# Tuning a minibinder against a glyoxalase-like protein

The target is a glyoxalase-like domain-containing protein from Actinomycetes.

Target sequence: MIDCREPARLVAFWAEALRYRPQPPPDGYPTWRDWYLSIGIPPEELGEGDCADRLEDPTGAGPRIWFQPVPEQKSIKNRLHIDLKVGGGRGVPLAIRRSRVDAEVARLLPLGARVLGGMDAPENDHYSVQLADPEGNEFCVV

Starting binder: GKIKLSRKIKENLWAGMFFYPNPDDPDTYDVLVETYNGPDDSYFLDDEPFTLRYYGIVKNEDEAEEVFEEAYDQFYDMYN

Backbone model:
């Protein structure tokens, strides 16, 4: 679960970033909004639209992700971080891993990511870039 | 780093905790809990598409174990 201000914005970003899809609402409900209303969430606590706030891995192997809206007055830093592993691991030469990481960063920037920093430590056989998602949640590409 | 705690999430998936002194505050420790793939609780392989990581700053080992339980429950629910 990732706390956020605008679930729809993060769902759109992370769906593209992870190549995940929106999790469909429960059977019998056309939208997540219909589901939330049916369990007693007041309409004024739901934003606009379908209230789709969950992602799933189309392959079924990876974790589900829920984006939970939080009160506006709270500045909450999420303790959960995601490492996107695109380099292929230590069996892949570092120069190739750098190229793969840089390509992924270039893909993520127009989606709304922002570079915060990184680590280029050839003595430790390591290369990574630290990014922020559209709400400033930190994650890494490695 | 040395894994302090580990627990199975599902087949070939584990959560492991690292616990080390905070260099900026000698009264606290950094806690990192990560997912990793493997047949056992060894921390050497990281060839999965992505890793979940969970951070905490704690004063002692008991608080670190609480962070581990929070991270593990979240990881377990996300994968199961």
């Amino acid at each position: 679960m990732i706390d956020c201000r605008e679930p729809a914005r993060l769902v759109a970003f992370w769906a593209e970033a992870l190549r995940y899809r929106p999790q469909p609402p429960p059977d019998g409900y056309p939208t997540w909004r219909d589901w939330y209303l049916s369990i007693g969430i007041p309409p004024e606590e739901l934003g606009e639209g379908d209230c789709a706030d969950r992602l799933e891995d189309p392959t079924g192997a990876g974790p589900r992700i829920w984006f939970q809206p939080v009160p506006e007055q709270k500045s909450i830093k999420n303790r959960l971080h995601i490492d996107l592993k695109v380099g292929g691991g230590r069996g892949v030469p570092l120069a190739i891993r750098r190229s793969r990481v840089d390509a992924e960063v270039a893909r993520l920037l127009p989606l709304g990511a922002r570079v915060l920093g990184g680590m280029d430590a050839p003595e430790n056989d390591h290369y990574s870039v630290q990014l922020a998602d559209p709400e400033g949640n930190e994650f890494c590409v490695v | 780093g040395k894994i302090k705690l580990s627990r199975k999430i599902k087949e070939n998936l584990w959560a492991g905790m690292f616990f080390y002194p905070n260099p900026d505050d000698p009264d606290t420790y950094d806690v990192l809990v990560e997912t990793y793939n493997g047949p056992d609780d060894s921390y050497f392989l990281d060839d999965e598409p992505f890793t979940l990581r969970y951070y905490g700053i704690v004063k002692n080992e008991d608080e670190a174990e609480e962070v581990f339980e929070e991270a593990y429950d979240q990881f377990y629910d996300m994968y199961n």

Every structure and outcome here is a model's prediction, and none has been tested experimentally.

## Around the target's Arg79 and Leu80

How is the Q74L variant predicted to bind compared with the starting design?

Prediction: More tightly. On the binder's helix, Gln74 hydrogen-bonds to the backbone of target Met1, whereas leucine packs against target Leu80. Binder Phe75 slips off Leu80 and binder Thr51 loses a hydrogen bond to target Lys85, but the new hydrophobic contact seems to be worth more. This variant becomes the running best.

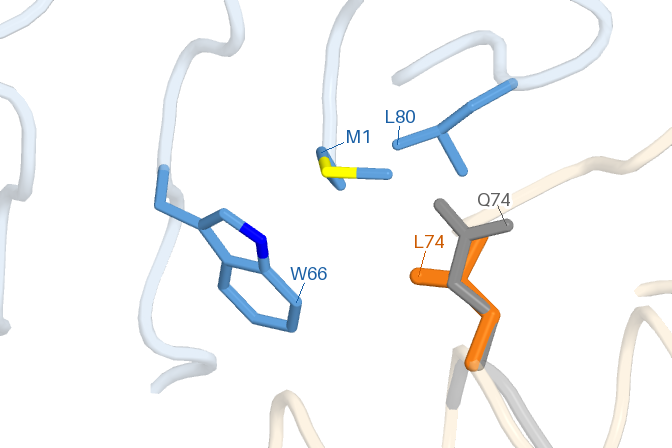
Q74L beside target Met1, Trp66 and Leu80, with the old side chain gray, the new one orange and target residues blue. Throughout, dashed lines are the polar contacts of just the one model drawn; a bond that most other predictions lack is treated as absent in the text.

Does E70K leave predicted binding intact?

Prediction: Yes, essentially untouched. Glu70, on the binder's helix, forms a salt bridge with target Arg79, and lysine finds no lasting partner. Since even reversing the charge makes little difference, the bridge probably contributes little. The running best keeps Glu70.

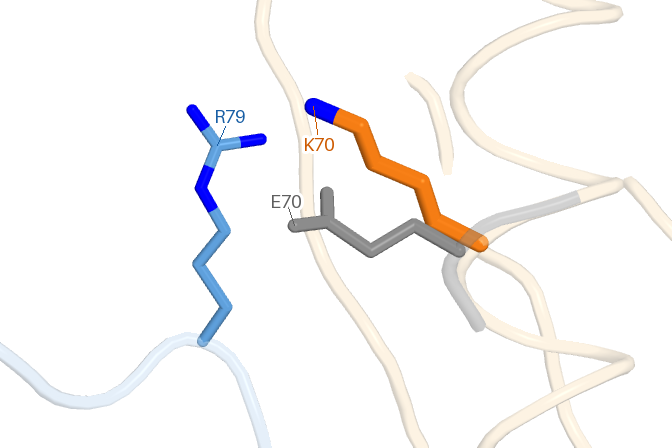
E70K with target Arg79.

Is the interaction with the target likely to be reinforced by L52F?

Prediction: No, likely left as is. Leu52, on the binder's fourth strand, rests against target Pro63 and Leu80. Phenylalanine keeps both and also reaches Ile65 and Ile82. The hydrophobic patch appears to have room for a ring without rewarding it, so Leu52 stays.

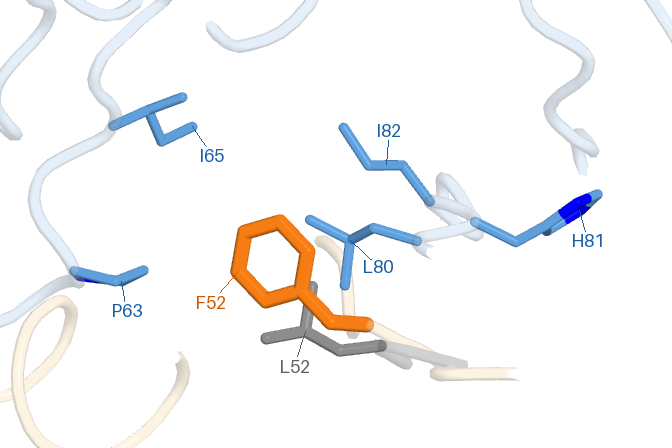
L52F among target Pro63, Ile65, Leu80, His81 and Ile82.

Does F75I reduce predicted binding to the target?

Prediction: No, binding holds. In the running best, Phe75 on the binder's helix only grazes target Leu80, and isoleucine does the same. With so little contact, the target may hardly distinguish these two hydrophobic shapes. The swap is not kept.

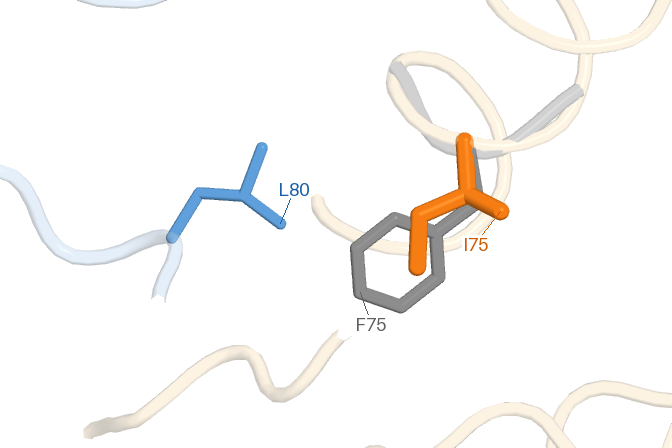
F75I near target Leu80.

Is the L74F variant predicted to strengthen or weaken binding?

Prediction: It weakens it. Binder Leu74 packs against target Leu80, but phenylalanine lies against Met1 instead, and binder Leu52 loses its contact with target Pro63. Being hydrophobic is apparently not enough here, and the rigid ring may fit less well than leucine's branched tip. Leu74 stays.

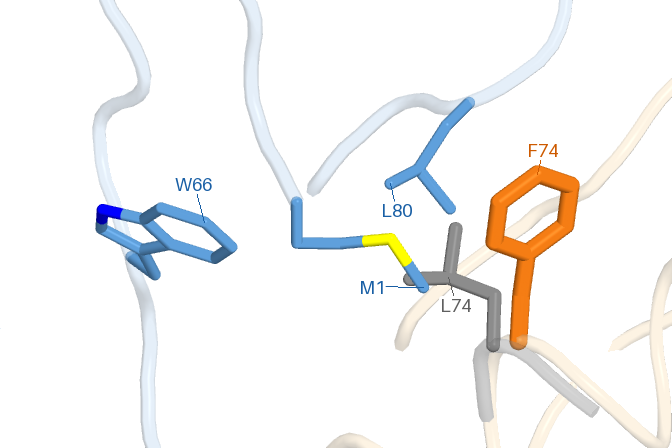
L74F with target Met1, Trp66 and Leu80.

How is the Y54I variant expected to bind compared with the running best?

Prediction: About as well. Tyr54, on the binder's fourth strand, lies against target Arg79, while isoleucine contacts Asn78 and Leu80. Arg79 also loses a backbone hydrogen bond with binder Tyr55 and its salt bridge with binder Glu70. The new packing may offset those losses, and the running best is unchanged.

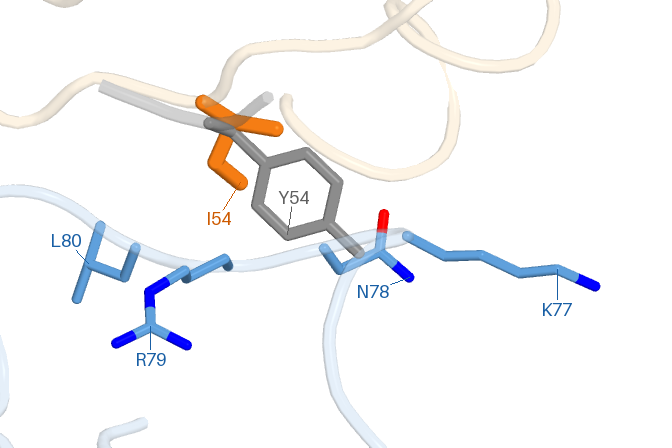
Y54I beside target Lys77, Asn78, Arg79 and Leu80.

Does M78Q leave predicted binding intact?

Prediction: No, it impairs binding severely. Met78, on the binder's helix, packs against target Pro63 and Leu80 and makes a backbone hydrogen bond with Arg64. With glutamine, the model cannot place the binder with confidence, so there are no reliable new contacts to read. Glutamine is similar in length, which suggests that its polar amide is the problem in this hydrophobic spot. Met78 stays.

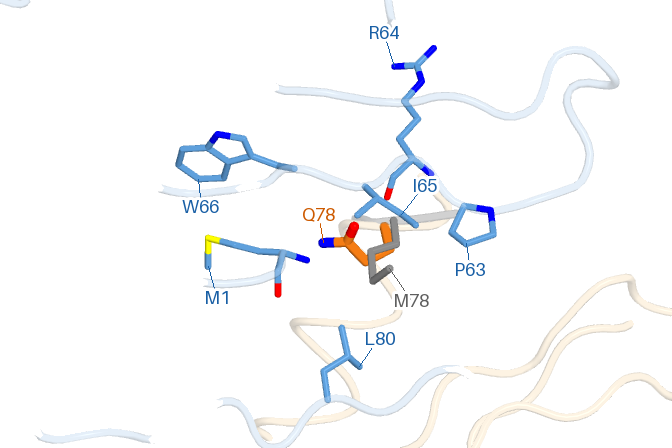
M78Q with target Met1, Pro63, Arg64, Ile65, Trp66 and Leu80.

Is the interaction likely to be reinforced by Y54W?

Prediction: No, likely left as is. Tryptophan keeps the contact that binder Tyr54 makes with target Arg79 and adds one with Leu80. Tyrosine, isoleucine and tryptophan all fare alike, so this position seems tolerant of differently shaped bulky side chains. Tyr54 is retained.

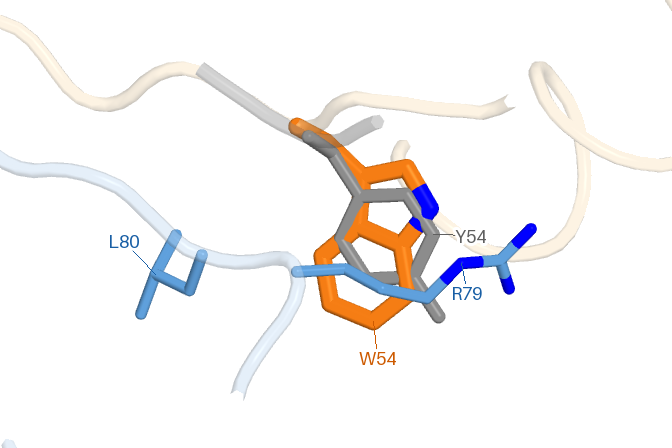
Y54W against target Arg79 and Leu80.

## The binder's second and fourth strands

Does Y20E reduce predicted binding to the target?

Prediction: No, it increases it. Position 20 lies on the binder's second strand, where neither tyrosine nor glutamate makes steady contact with the target. Elsewhere, binder Leu74 gains packing on target Trp66, and binder Leu52 loses it on target Leu80. These shifts do not clearly explain the gain, which may be indirect. Y20E joins Q74L in the running best.

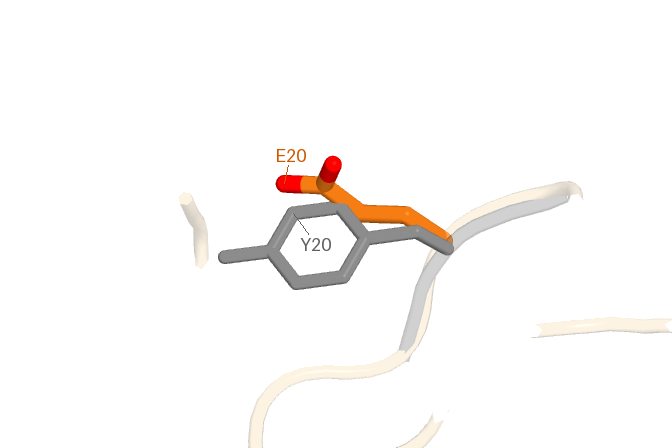
Y20E on the binder, with no target residue close enough to be drawn.

Is the Y55D variant predicted to strengthen or weaken binding?

Prediction: Neither; binding stays about the same. Binder Tyr55 pairs its backbone with target Arg79 and packs against His81. Aspartate keeps both interactions and adds hydrogen bonds to both residues, while binder Leu74 loses touch with target Trp66. The backbone pairing, which either residue can supply, may matter more than the side chain. The swap is set aside.

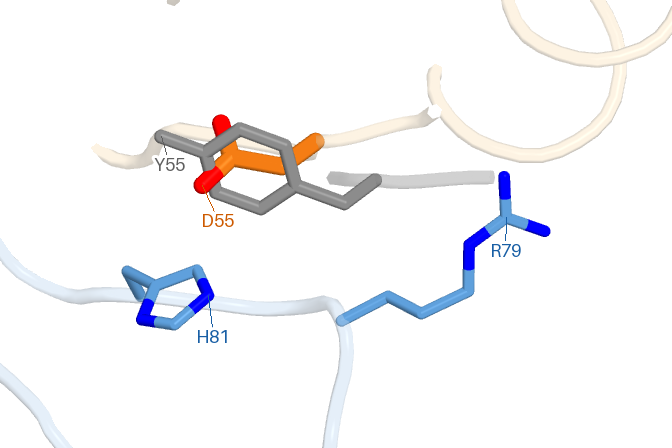
Y55D with target Arg79 and His81.

## The helix facing the target's Trp66

How is the M78Y variant predicted to bind compared with the running best?

Prediction: Far more weakly. Binder Met78 now nestles against target Pro63, Trp66 and Leu80, with its backbone still bonded to Arg64. Tyrosine, like glutamine, leaves the model without a trustworthy arrangement of the complex. A stiff ring with a polar tip probably cannot replace a slim, flexible, nonpolar chain here. Met78 stays.

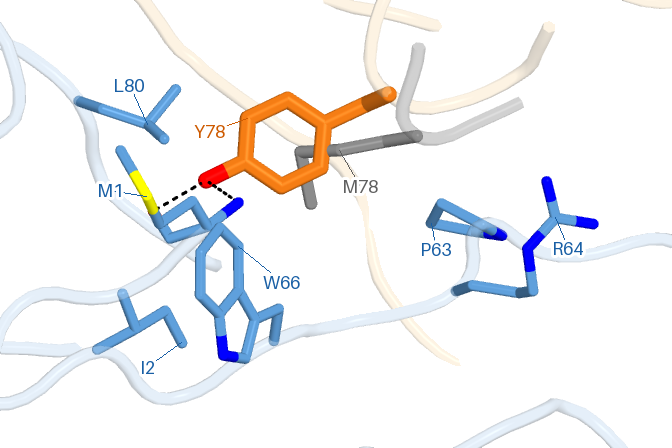
M78Y with target Met1, Ile2, Pro63, Arg64, Trp66 and Leu80.

Does L74Q leave predicted binding intact?

Prediction: No, it impairs binding. Binder Leu74 packs against target Met1, Trp66 and Leu80, whereas the original glutamine, once restored, only brushes Met1 and Leu80. Binder Met78 also loses its contact with Trp66. This supports the idea that leucine helps hold a hydrophobic cluster together, and the running best keeps it.

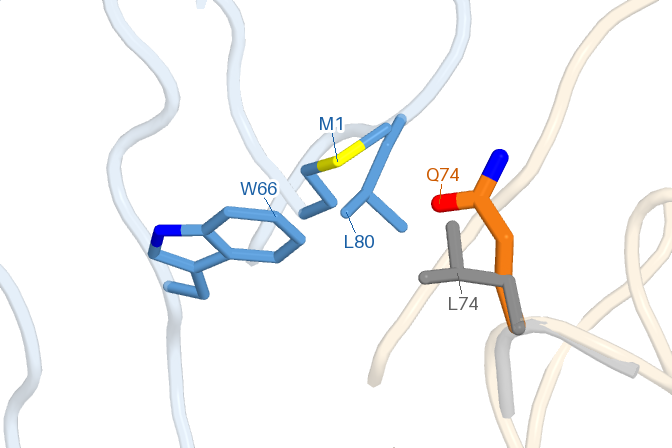
L74Q beside target Met1, Trp66 and Leu80.

## Along the binder's pairing strand

Is the interaction likely to be reinforced by L52W?

Prediction: No, likely undermined, and badly. In the current running best, binder Leu52 packs against target Pro63 and Ile82. Tryptophan adds Ile2, Ile65 and Leu80, but binder Thr51, Tyr55 and Leu74 lose their packing on target Asp83, His81 and Trp66, respectively. Given that phenylalanine is tolerated, the larger double ring may wedge the surrounding interface out of position. Leu52 stays.

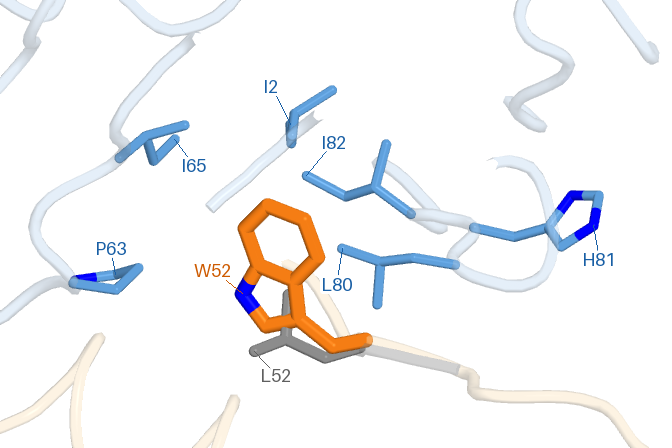
L52W among target Ile2, Pro63, Ile65, Leu80, His81 and Ile82.

Does L52T reduce predicted binding to the target?

Prediction: Yes, it reduces it sharply. Threonine gives up binder Leu52's packing on target Pro63 and Ile82, merely skimming Leu80, His81 and Ile82. Binder Leu74 and Met78 both come away from target Trp66. Although threonine generally suits strands, it is probably too short and polar to fill this site. Leucine is kept.

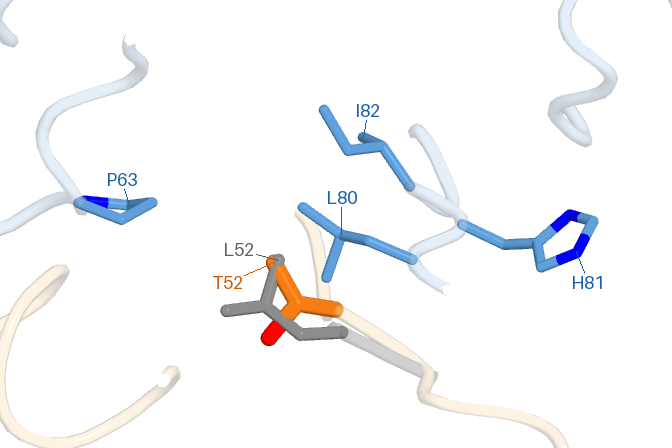
L52T with target Pro63, Leu80, His81 and Ile82.

Is the G56E variant predicted to strengthen or weaken binding?

Prediction: It weakens it. Binder Gly56 makes only glancing contact with target Arg79, and glutamate forms a salt bridge with it. Other contacts shuffle, with binder Thr51 and Tyr55 losing their packing on target Asp83 and His81. Adding a side chain may disturb the strand more than the bridge can repay. Gly56 stays.

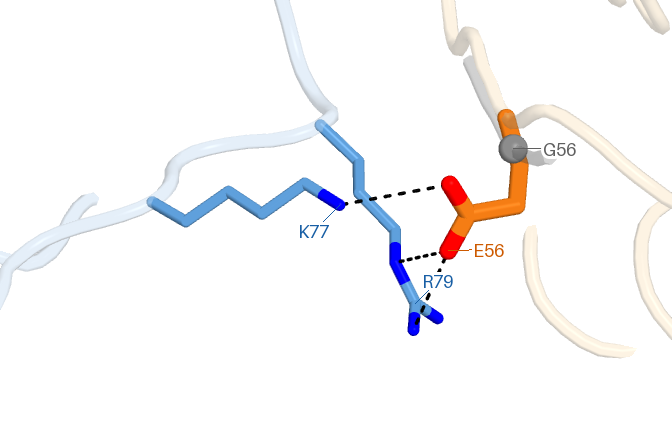
G56E near target Lys77 and Arg79.

How is the F50I variant expected to bind compared with the running best?

Prediction: More tightly. Binder Phe50 spreads across target Leu18, Tyr20, Gly62, Pro63 and Leu84. Isoleucine keeps only Pro63, while binder Leu52 regains its packing on target Leu80. The shrinking contact area does not explain the gain, though a compact, beta-branched residue may suit the strand and let it settle better. The swap is kept.

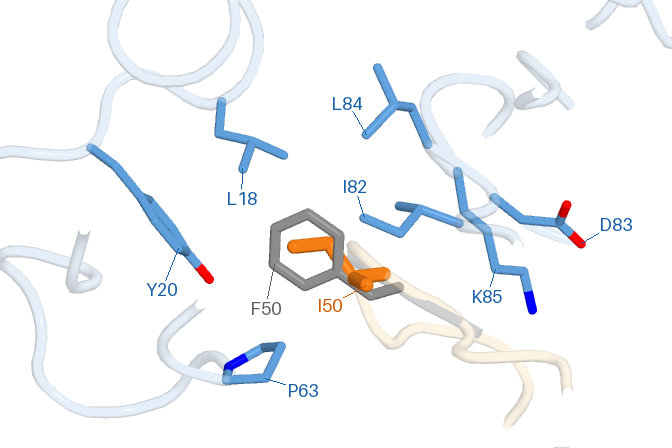
F50I with target Leu18, Tyr20, Pro63, Ile82, Asp83, Leu84 and Lys85.

## What this target wants from a binder

The best design overall carries Q74L, Y20E and F50I. It is predicted to bind far better than the starting design, with a confidently modelled interface.

Final binder: GKIKLSRKIKENLWAGMFFEPNPDDPDTYDVLVETYNGPDDSYFLDDEPITLRYYGIVKNEDEAEEVFEEAYDLFYDMYN

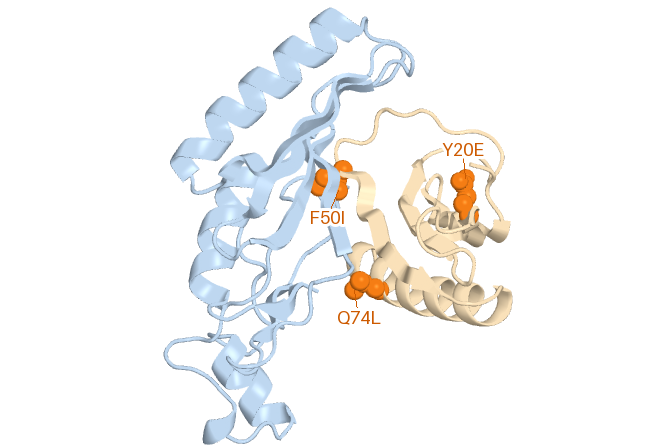
The whole final complex, with the target pale blue, the binder pale orange and the side chains that differ from the start as orange spheres.

The predictions favor a binder that lays a strand along the target's own. The backbones of binder Pro49, Thr51, Arg53 and Tyr55 pair with target Lys85, Asp83, His81 and Arg79, respectively, and binder Arg53 adds a salt bridge to Asp83.

Beside that pairing, they favor well-fitted nonpolar side chains against target Pro63, Trp66 and Leu80. On the binder's helix, that means methionine at 78 and leucine at 74. On its strand, it means leucine or phenylalanine at 52 and isoleucine over phenylalanine at 50. Away from direct contact, glutamate is favored over tyrosine at binder position 20, for reasons that remain unclear.

Binder positions 54, 55, 70 and 75 tolerate the swaps tried, and Gly56 is better left alone than given a salt bridge to target Arg79. The swaps to avoid above all are those that make the hydrophobic core polar or overfill it: glutamine or tyrosine at 78, threonine or tryptophan at 52 and, less drastically, glutamine or phenylalanine at 74. Against this target, the predictions reward a good fit more than added contacts.